Engineer: The target is a DUF304 domain-containing protein from Rufibacter.

Target sequence: MLHYKTDLRALKKKELKNLWFFVPFYGLLPAIDFLFKTDLVWDSYYFVVGALSLASLVDLYSKRRLHQLVFDTQRAEIIIETNTFENLLKRQTLPFRETNLQVSRPVTIFQLKETPLTLTFYHRRKEVLKINNHKDGLPPETLEEIREKVLAYCSPNLAN

Starting minibinder: SPMLMHLKAFYGMAQAVLQELEAKLEAVKNDPSKEDRRRRLEGKIALVKDIQTITMMMIIDESN

In silico complex, binder last:
């Protein structure tokens, strides 16, 4: 059995910190208007920003994130455990022979040391899991290892 | 993603601000007595455009 765990506590802290960034960010537009004295009205802007901030907190706490990925070679199954920040754990099992993987390496504009790697898991052509390095609390090397294991176990008809 | 939702919302709000600013600029563009207001509007438009460009780059990176 191979186990790949995420650190959801560290991910929660990171995502909350990133959301705090938007407080000054939304303030940029009214600040520019104040400095250039271009008579724009901002009452509904602040109401919309407040509503969006509340909605984003609800989404952040209710969003399902990978908690654990297990390759059970004896039963030929992938076990996917997902959780929310409200601790709503959910478990799903995929047979190896019914699992397909799509790999993408999207281009980034801000130069990063490591290119993002995205793995998308399909069960009978339906997406069941999408994971990305750093966004899901997994290092890129761990995602590369997961990619290799899926290709090894879920490629067609290697009974051995 | 909450990050992507805020980035897209900010992009849309910046676009609406730009449209208002461009309309105000057009109203004073050919009035020589309002040159100072015209220059201030052009500066604000340029700055908001730069911020919007950076926001689009962040949207692309976050979508990947």

Analyst: Every structure and outcome here is a computed prediction, not a laboratory measurement.

Engineer: What happens to binding with I54H, in the binder's second helix?

Analyst: It likely goes down. Ile54 only grazes the target's Phe110, and with histidine no reliable complex emerges. So faint a contact hardly explains the loss.

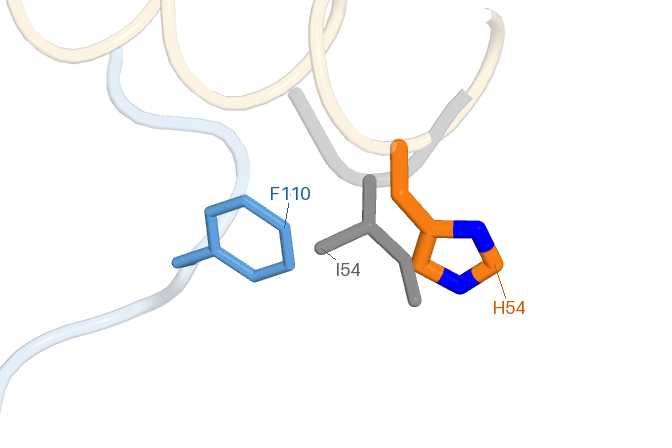
I54H near target Phe110, with the old side chain gray, the new one orange and target residues blue. Throughout, dashed lines are the polar contacts of just the one model drawn; the text follows the consensus of the predictions, so the two can differ.

Engineer: Does the binder attach better after M5E/L41Q?

Analyst: No, it is predicted to attach far less well, with no dependable pose. Met5, in the first helix, rests on target Leu52 and Ser56, and Leu41, in the second, on Thr38. Both become polar, so either could be responsible.

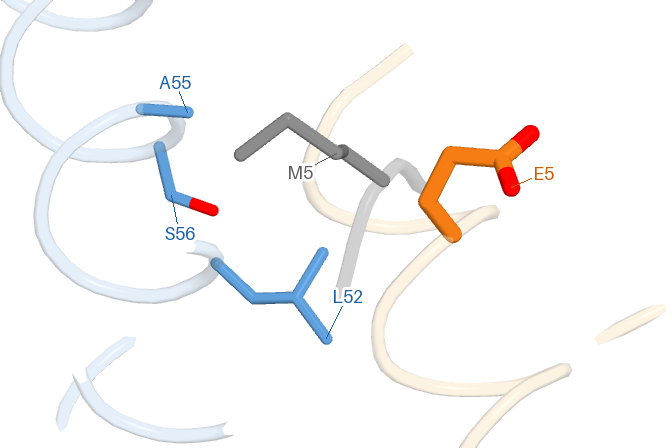
M5E with target Leu52, Ala55 and Ser56.

Engineer: Could I60K cost the binder some grip?

Analyst: No, the modelled grip stays as before. Late in the second helix, Ile60 lies against target Ile109, while lysine finds no lasting partner. That contact seems dispensable, and the starting design remains the reference.

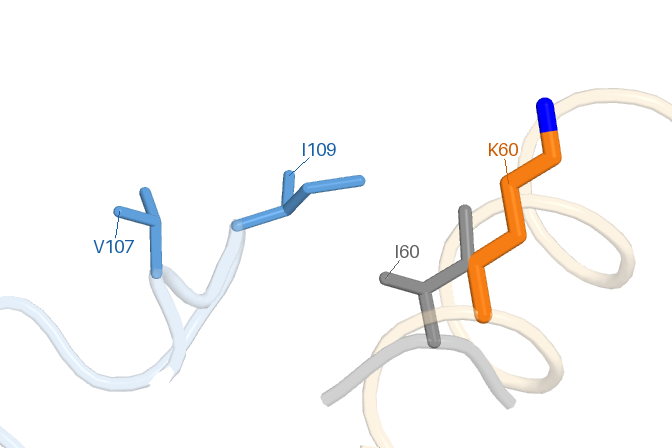
I60K with target Val107 and Ile109.

Engineer: Does D61E, next door, improve binding?

Analyst: No, it is predicted to be roughly neutral. Asp61 hydrogen-bonds to the target backbone at Ile109 and Phe110, whereas the longer glutamate merely brushes that loop. Those bonds apparently add little.

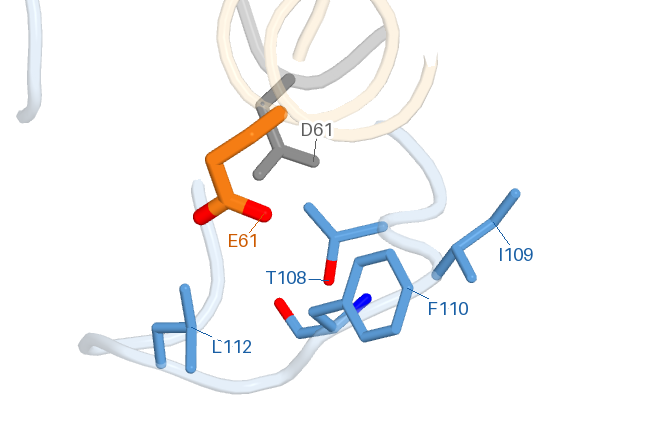
D61E with target Thr108, Ile109, Phe110 and Leu112.

Engineer: In which direction does L7F/D61F push binding?

Analyst: Upward in the prediction, making this the reference. In the first helix, Leu7 touches target Phe22, while Phe7 reaches Phe21, Phe22 and Phe25. Phe61 gives up the backbone bonds and leans on target Lys113. An aromatic ring plausibly suits that phenylalanine cluster, but this trial cannot divide the credit.

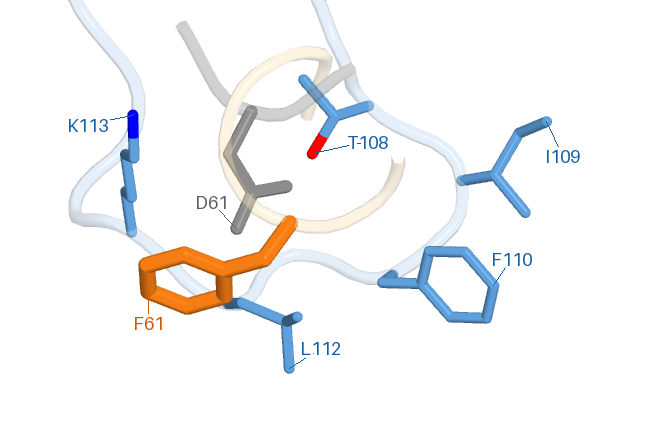
D61F with target Thr108, Ile109, Phe110, Leu112 and Lys113.

Engineer: My colleague thinks M3F binds more poorly than the reference. Is that true?

Analyst: Yes, far more poorly, by prediction. Met3, early in the first helix, fits against target Asn18 and Phe22, and phenylalanine leaves the pose uncertain. A rigid ring may not fit where a flexible chain does.

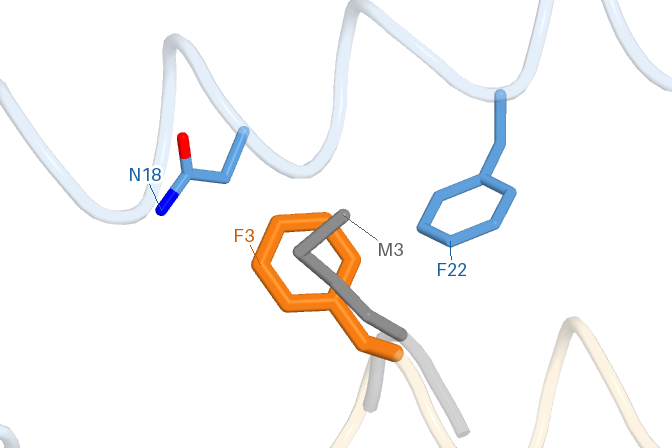
M3F with target Asn18 and Phe22.

Engineer: What happens to binding with I51R?

Analyst: It likely falls sharply, and no trustworthy pose remains. Ile51, in the second helix, lightly touches target Ile32. A long, charged arginine probably sits badly beside that greasy surface.

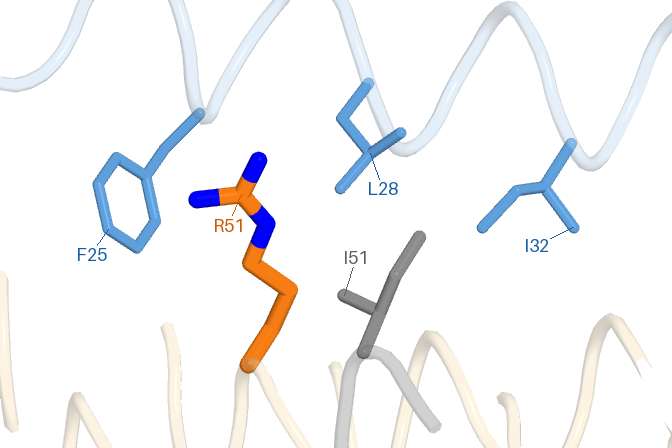
I51R with target Phe25, Leu28 and Ile32.

Engineer: Is attachment better after A14F?

Analyst: No, predicted attachment is much worse, without a convincing complex. Ala14, midway along the first helix, just reaches target Leu29. There may be no room for a large side chain.

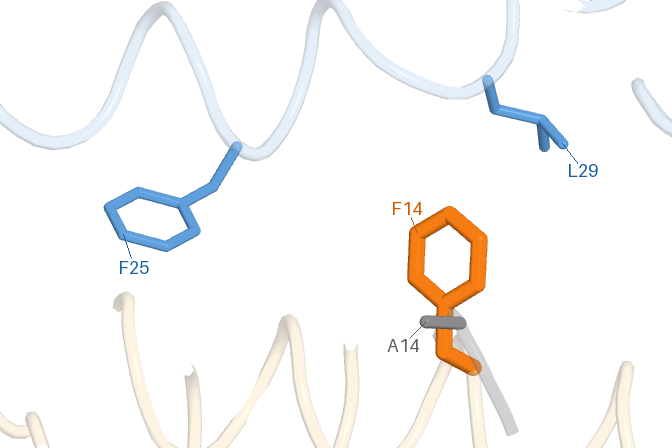
A14F with target Phe25 and Leu29.

Engineer: Could P2H loosen the grip?

Analyst: No, the computed grip tightens, and this becomes the reference. At the start of the first helix, Pro2 has no stable contact in the outgoing reference. His2 meets target Ser56 and Asp59, hydrogen-bonding to the latter, so its reach probably helps. The binder's far end also gains hydrogen bonds to the target's Phe110–Lys113 loop.

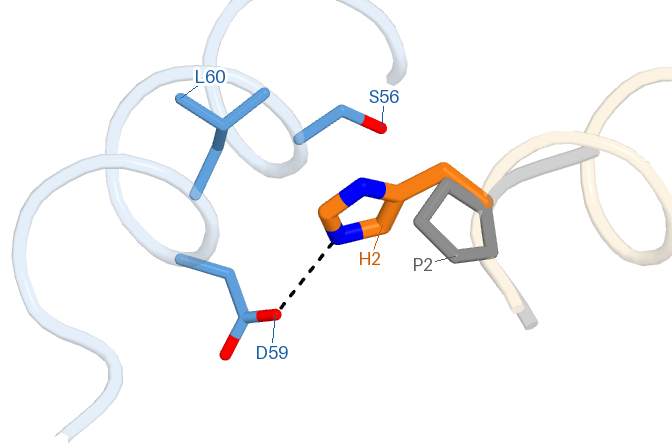
P2H with target Ser56, Asp59 and Leu60.

Engineer: Does M13I improve binding?

Analyst: No, it makes predicted binding much worse. From the first helix, Met13 nestles among target Tyr26, Tyr45, Val48 and Val49, while isoleucine touches only Trp42 and Tyr45. Branching next to the backbone may keep it out of that pocket.

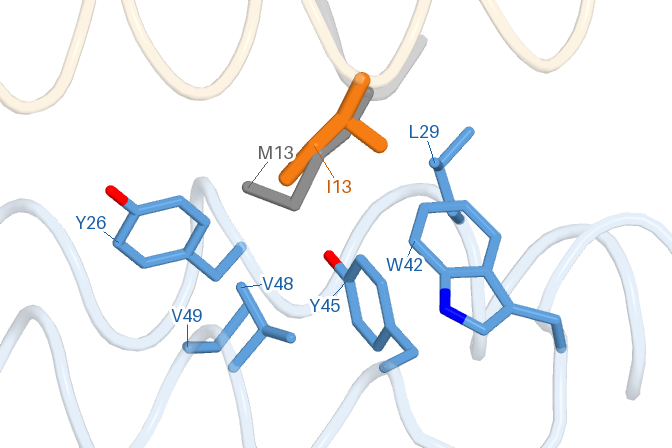
M13I with target Tyr26, Trp42, Tyr45, Val48 and Val49.

Engineer: Which way does F61E push binding?

Analyst: Downward, in the model. Phe61 now rests on target Leu112 and Lys113. Glutamate shifts to Thr108, Ile109 and Phe110, bonding to the Ile109 backbone. That apparently cannot replace the ring's packing, suggesting Phe61 contributes in its own right.

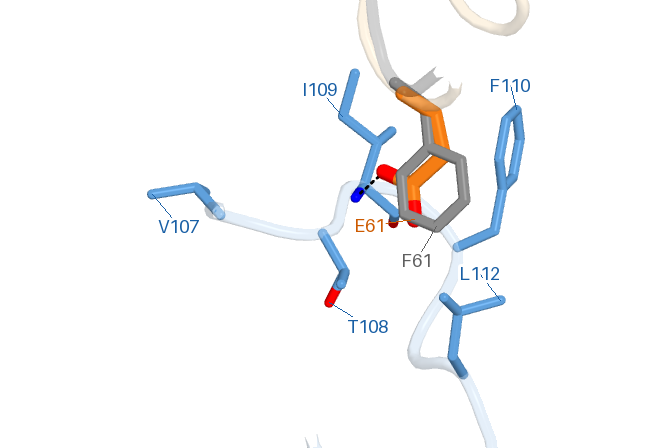
F61E with target Thr108, Ile109, Phe110 and Leu112, the old binder laid onto the new pose.

Engineer: Is my colleague right that V17N binds more poorly?

Analyst: Yes, the predicted loss is large. Asparagine at this first-helix position still touches target Trp42, as valine does, but binder Met13 loses Tyr26, Tyr45 and Val49. A polar amide may seat poorly on the tryptophan and unsettle the neighboring pocket.

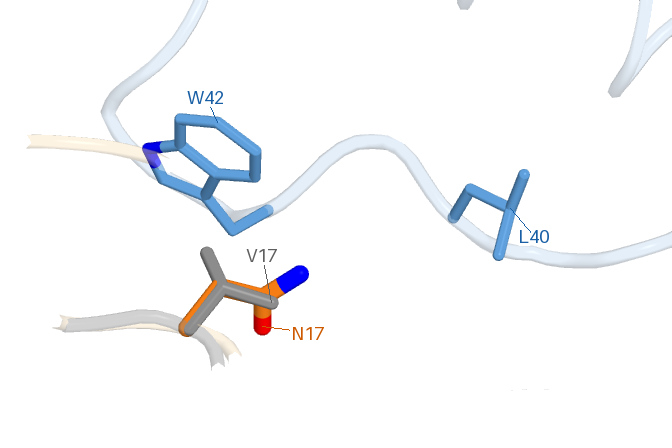
V17N with target Leu40 and Trp42.

Engineer: What happens with E20K?

Analyst: Binding likely drops steeply, with no reliable pose. Glu20, late in the first helix, lies against target Leu40. The charge reversal may matter, but that contact does not explain why.

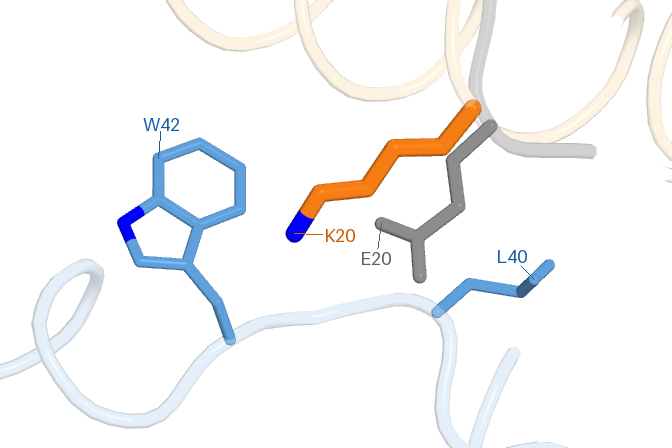
E20K with target Leu40 and Trp42.

Engineer: Does A14L/F61E attach better?

Analyst: No, far less well in the prediction, and the pose becomes uncertain. In the reference, Ala14 sits against target Leu29, and Phe61 against Leu112 and Lys113. F61E alone costs less, so Leu14 probably adds crowding, as Phe14 seems to.

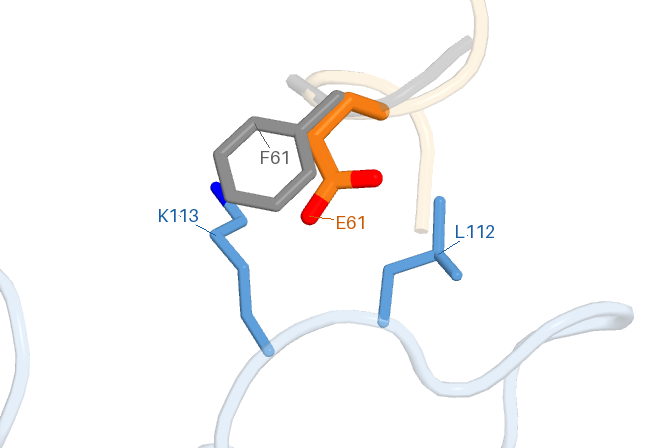
F61E with target Leu112 and Lys113, the variant laid onto the earlier design's pose.

Engineer: Could F10Y/E20F cost some grip?

Analyst: Yes, the modelled grip loosens greatly. In the first helix, Tyr10 keeps phenylalanine's contacts with target Phe25, Tyr26 and Leu29 and adds a hydrogen bond to the Phe25 backbone. Phe20 loses Leu40, as does binder Leu21. Either burying a hydroxyl or removing Glu20 could be the cause.

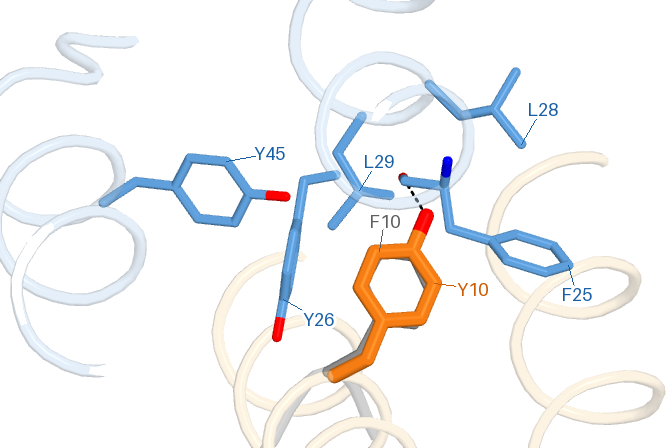
F10Y with target Phe25, Tyr26 and Leu29.

Engineer: Does F10L improve binding?

Analyst: No, predicted binding is far worse, with no credible pose. Leucine is also hydrophobic, but probably lacks the broad, flat face that Phe10 lays against target Phe25, Tyr26 and Leu29.

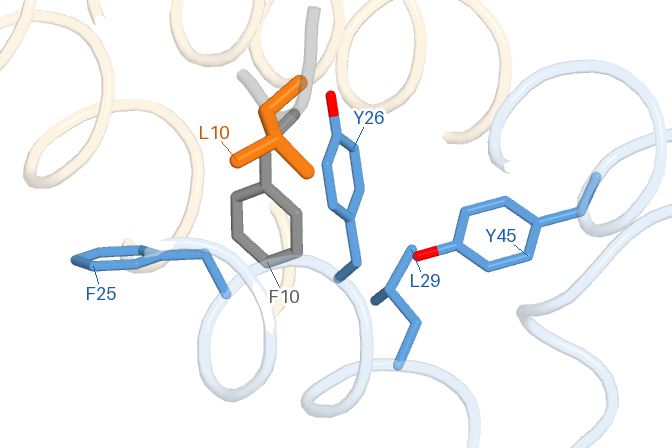
F10L with target Phe25, Tyr26, Leu29 and Tyr45.

Engineer: In which direction does K44A move binding?

Analyst: Upward, as computed, and it becomes the reference. Lys44, in the second helix, touches target Ile32 and Phe36, forms salt bridges with Asp33 and Asp39, and bonds to the Lys37 backbone. Alanine keeps only Phe36, which binder Arg40 now touches too. Perhaps those polar bonds never repay the cost of confining a lysine and stripping its water.

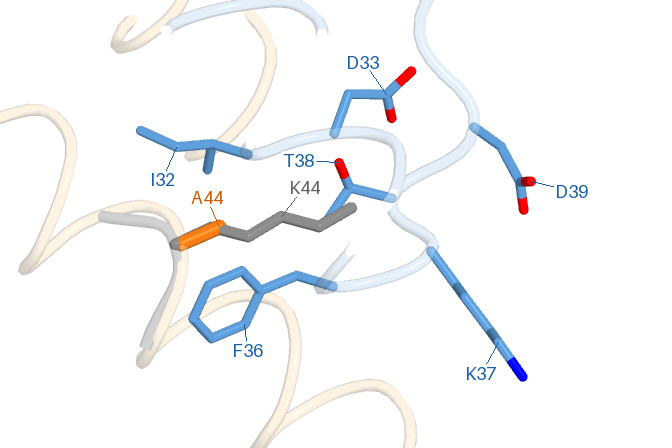
K44A with target Ile32, Asp33, Phe36, Lys37 and Asp39.

Engineer: My colleague expects H6V to bind more poorly. Does it?

Analyst: Yes, according to the prediction. His6, in the first helix, touches target Phe22, Tyr26 and Leu52 and hydrogen-bonds to Tyr26 and Ser56. Valine keeps only the packing against Phe22 and Tyr26, and binder His2 loses its bond to Asp59. The site seems to favor a ring with polar atoms.

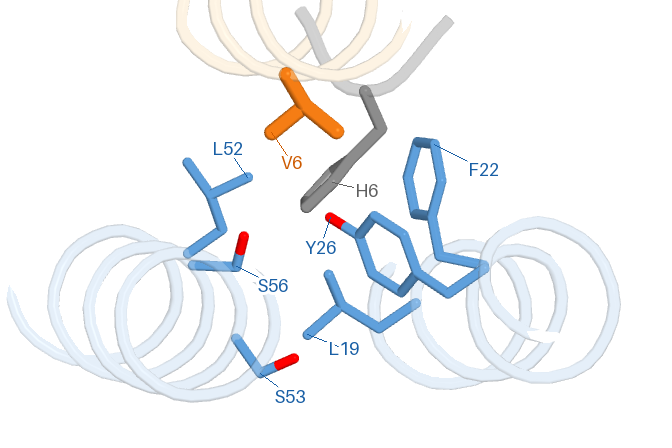
H6V with target Phe22, Tyr26, Leu52 and Ser56.

Engineer: What happens to binding with H2M/M13L?

Analyst: It likely stays put, so the reference stands. Met2 covers target Leu19, Ser56 and Leu60 as histidine does, but loses Asp59. Leu13 loses Val49 yet, unlike isoleucine, keeps Tyr26 and Val48 along with Tyr45. Both seem tolerable, though opposing effects could cancel.

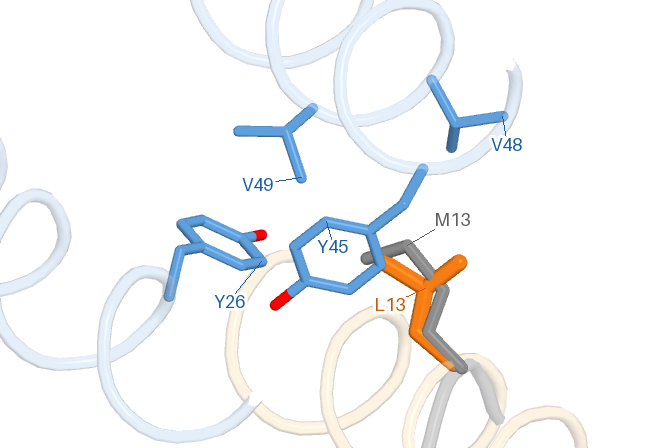
M13L with target Tyr26, Tyr45, Val48 and Val49.

Engineer: Which design is best overall?

Analyst: The one carrying P2H/L7F/K44A/D61F. It is predicted to bind far better than the start, with a confidently modelled interface.

Final sequence: SHMLMHFKAFYGMAQAVLQELEAKLEAVKNDPSKEDRRRRLEGAIALVKDIQTITMMMIIFESN

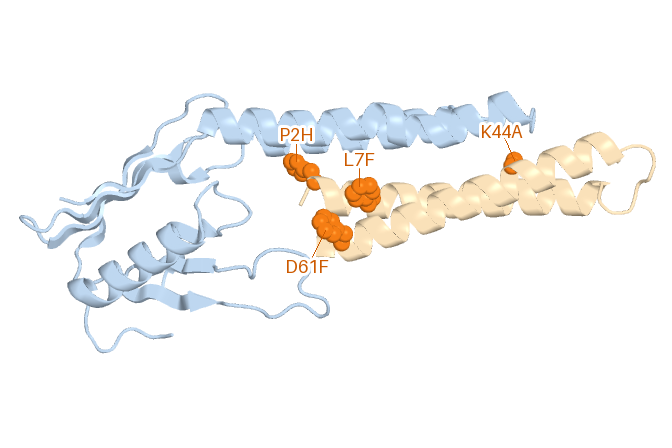
The final complex, with the target pale blue, the binder pale orange and side chains that differ from the start as orange spheres.

Engineer: What does this target want from a binder?

Analyst: The predictions favor a first helix closely fitted to the target's aromatic and hydrophobic surface. Binder Phe10, and probably Phe7, supply rings around target Phe25. Position 13 suits methionine, or perhaps leucine, against Tyr26 and Tyr45, and Val17 covers Trp42. Flexible Met3, small Ala14 and Glu20 are best kept. His6 supplies hydrogen bonds, and position 2 prefers a side chain that reaches the target around Ser56.

In the second helix, they favor hydrophobic Ile51 near target Ile32, Ile54 left alone, alanine at 44 beside Phe36, and phenylalanine at 61 against Leu112 and Lys113. Position 60 is more forgiving.

They argue against bulk at 14, a ring at 3, leucine at 10, isoleucine at 13, lysine at 20, and polar replacements at 17, 51 or 54. Extra salt bridges and hydrogen bonds do not guarantee better predicted binding, and the fit of each side chain appears to matter more.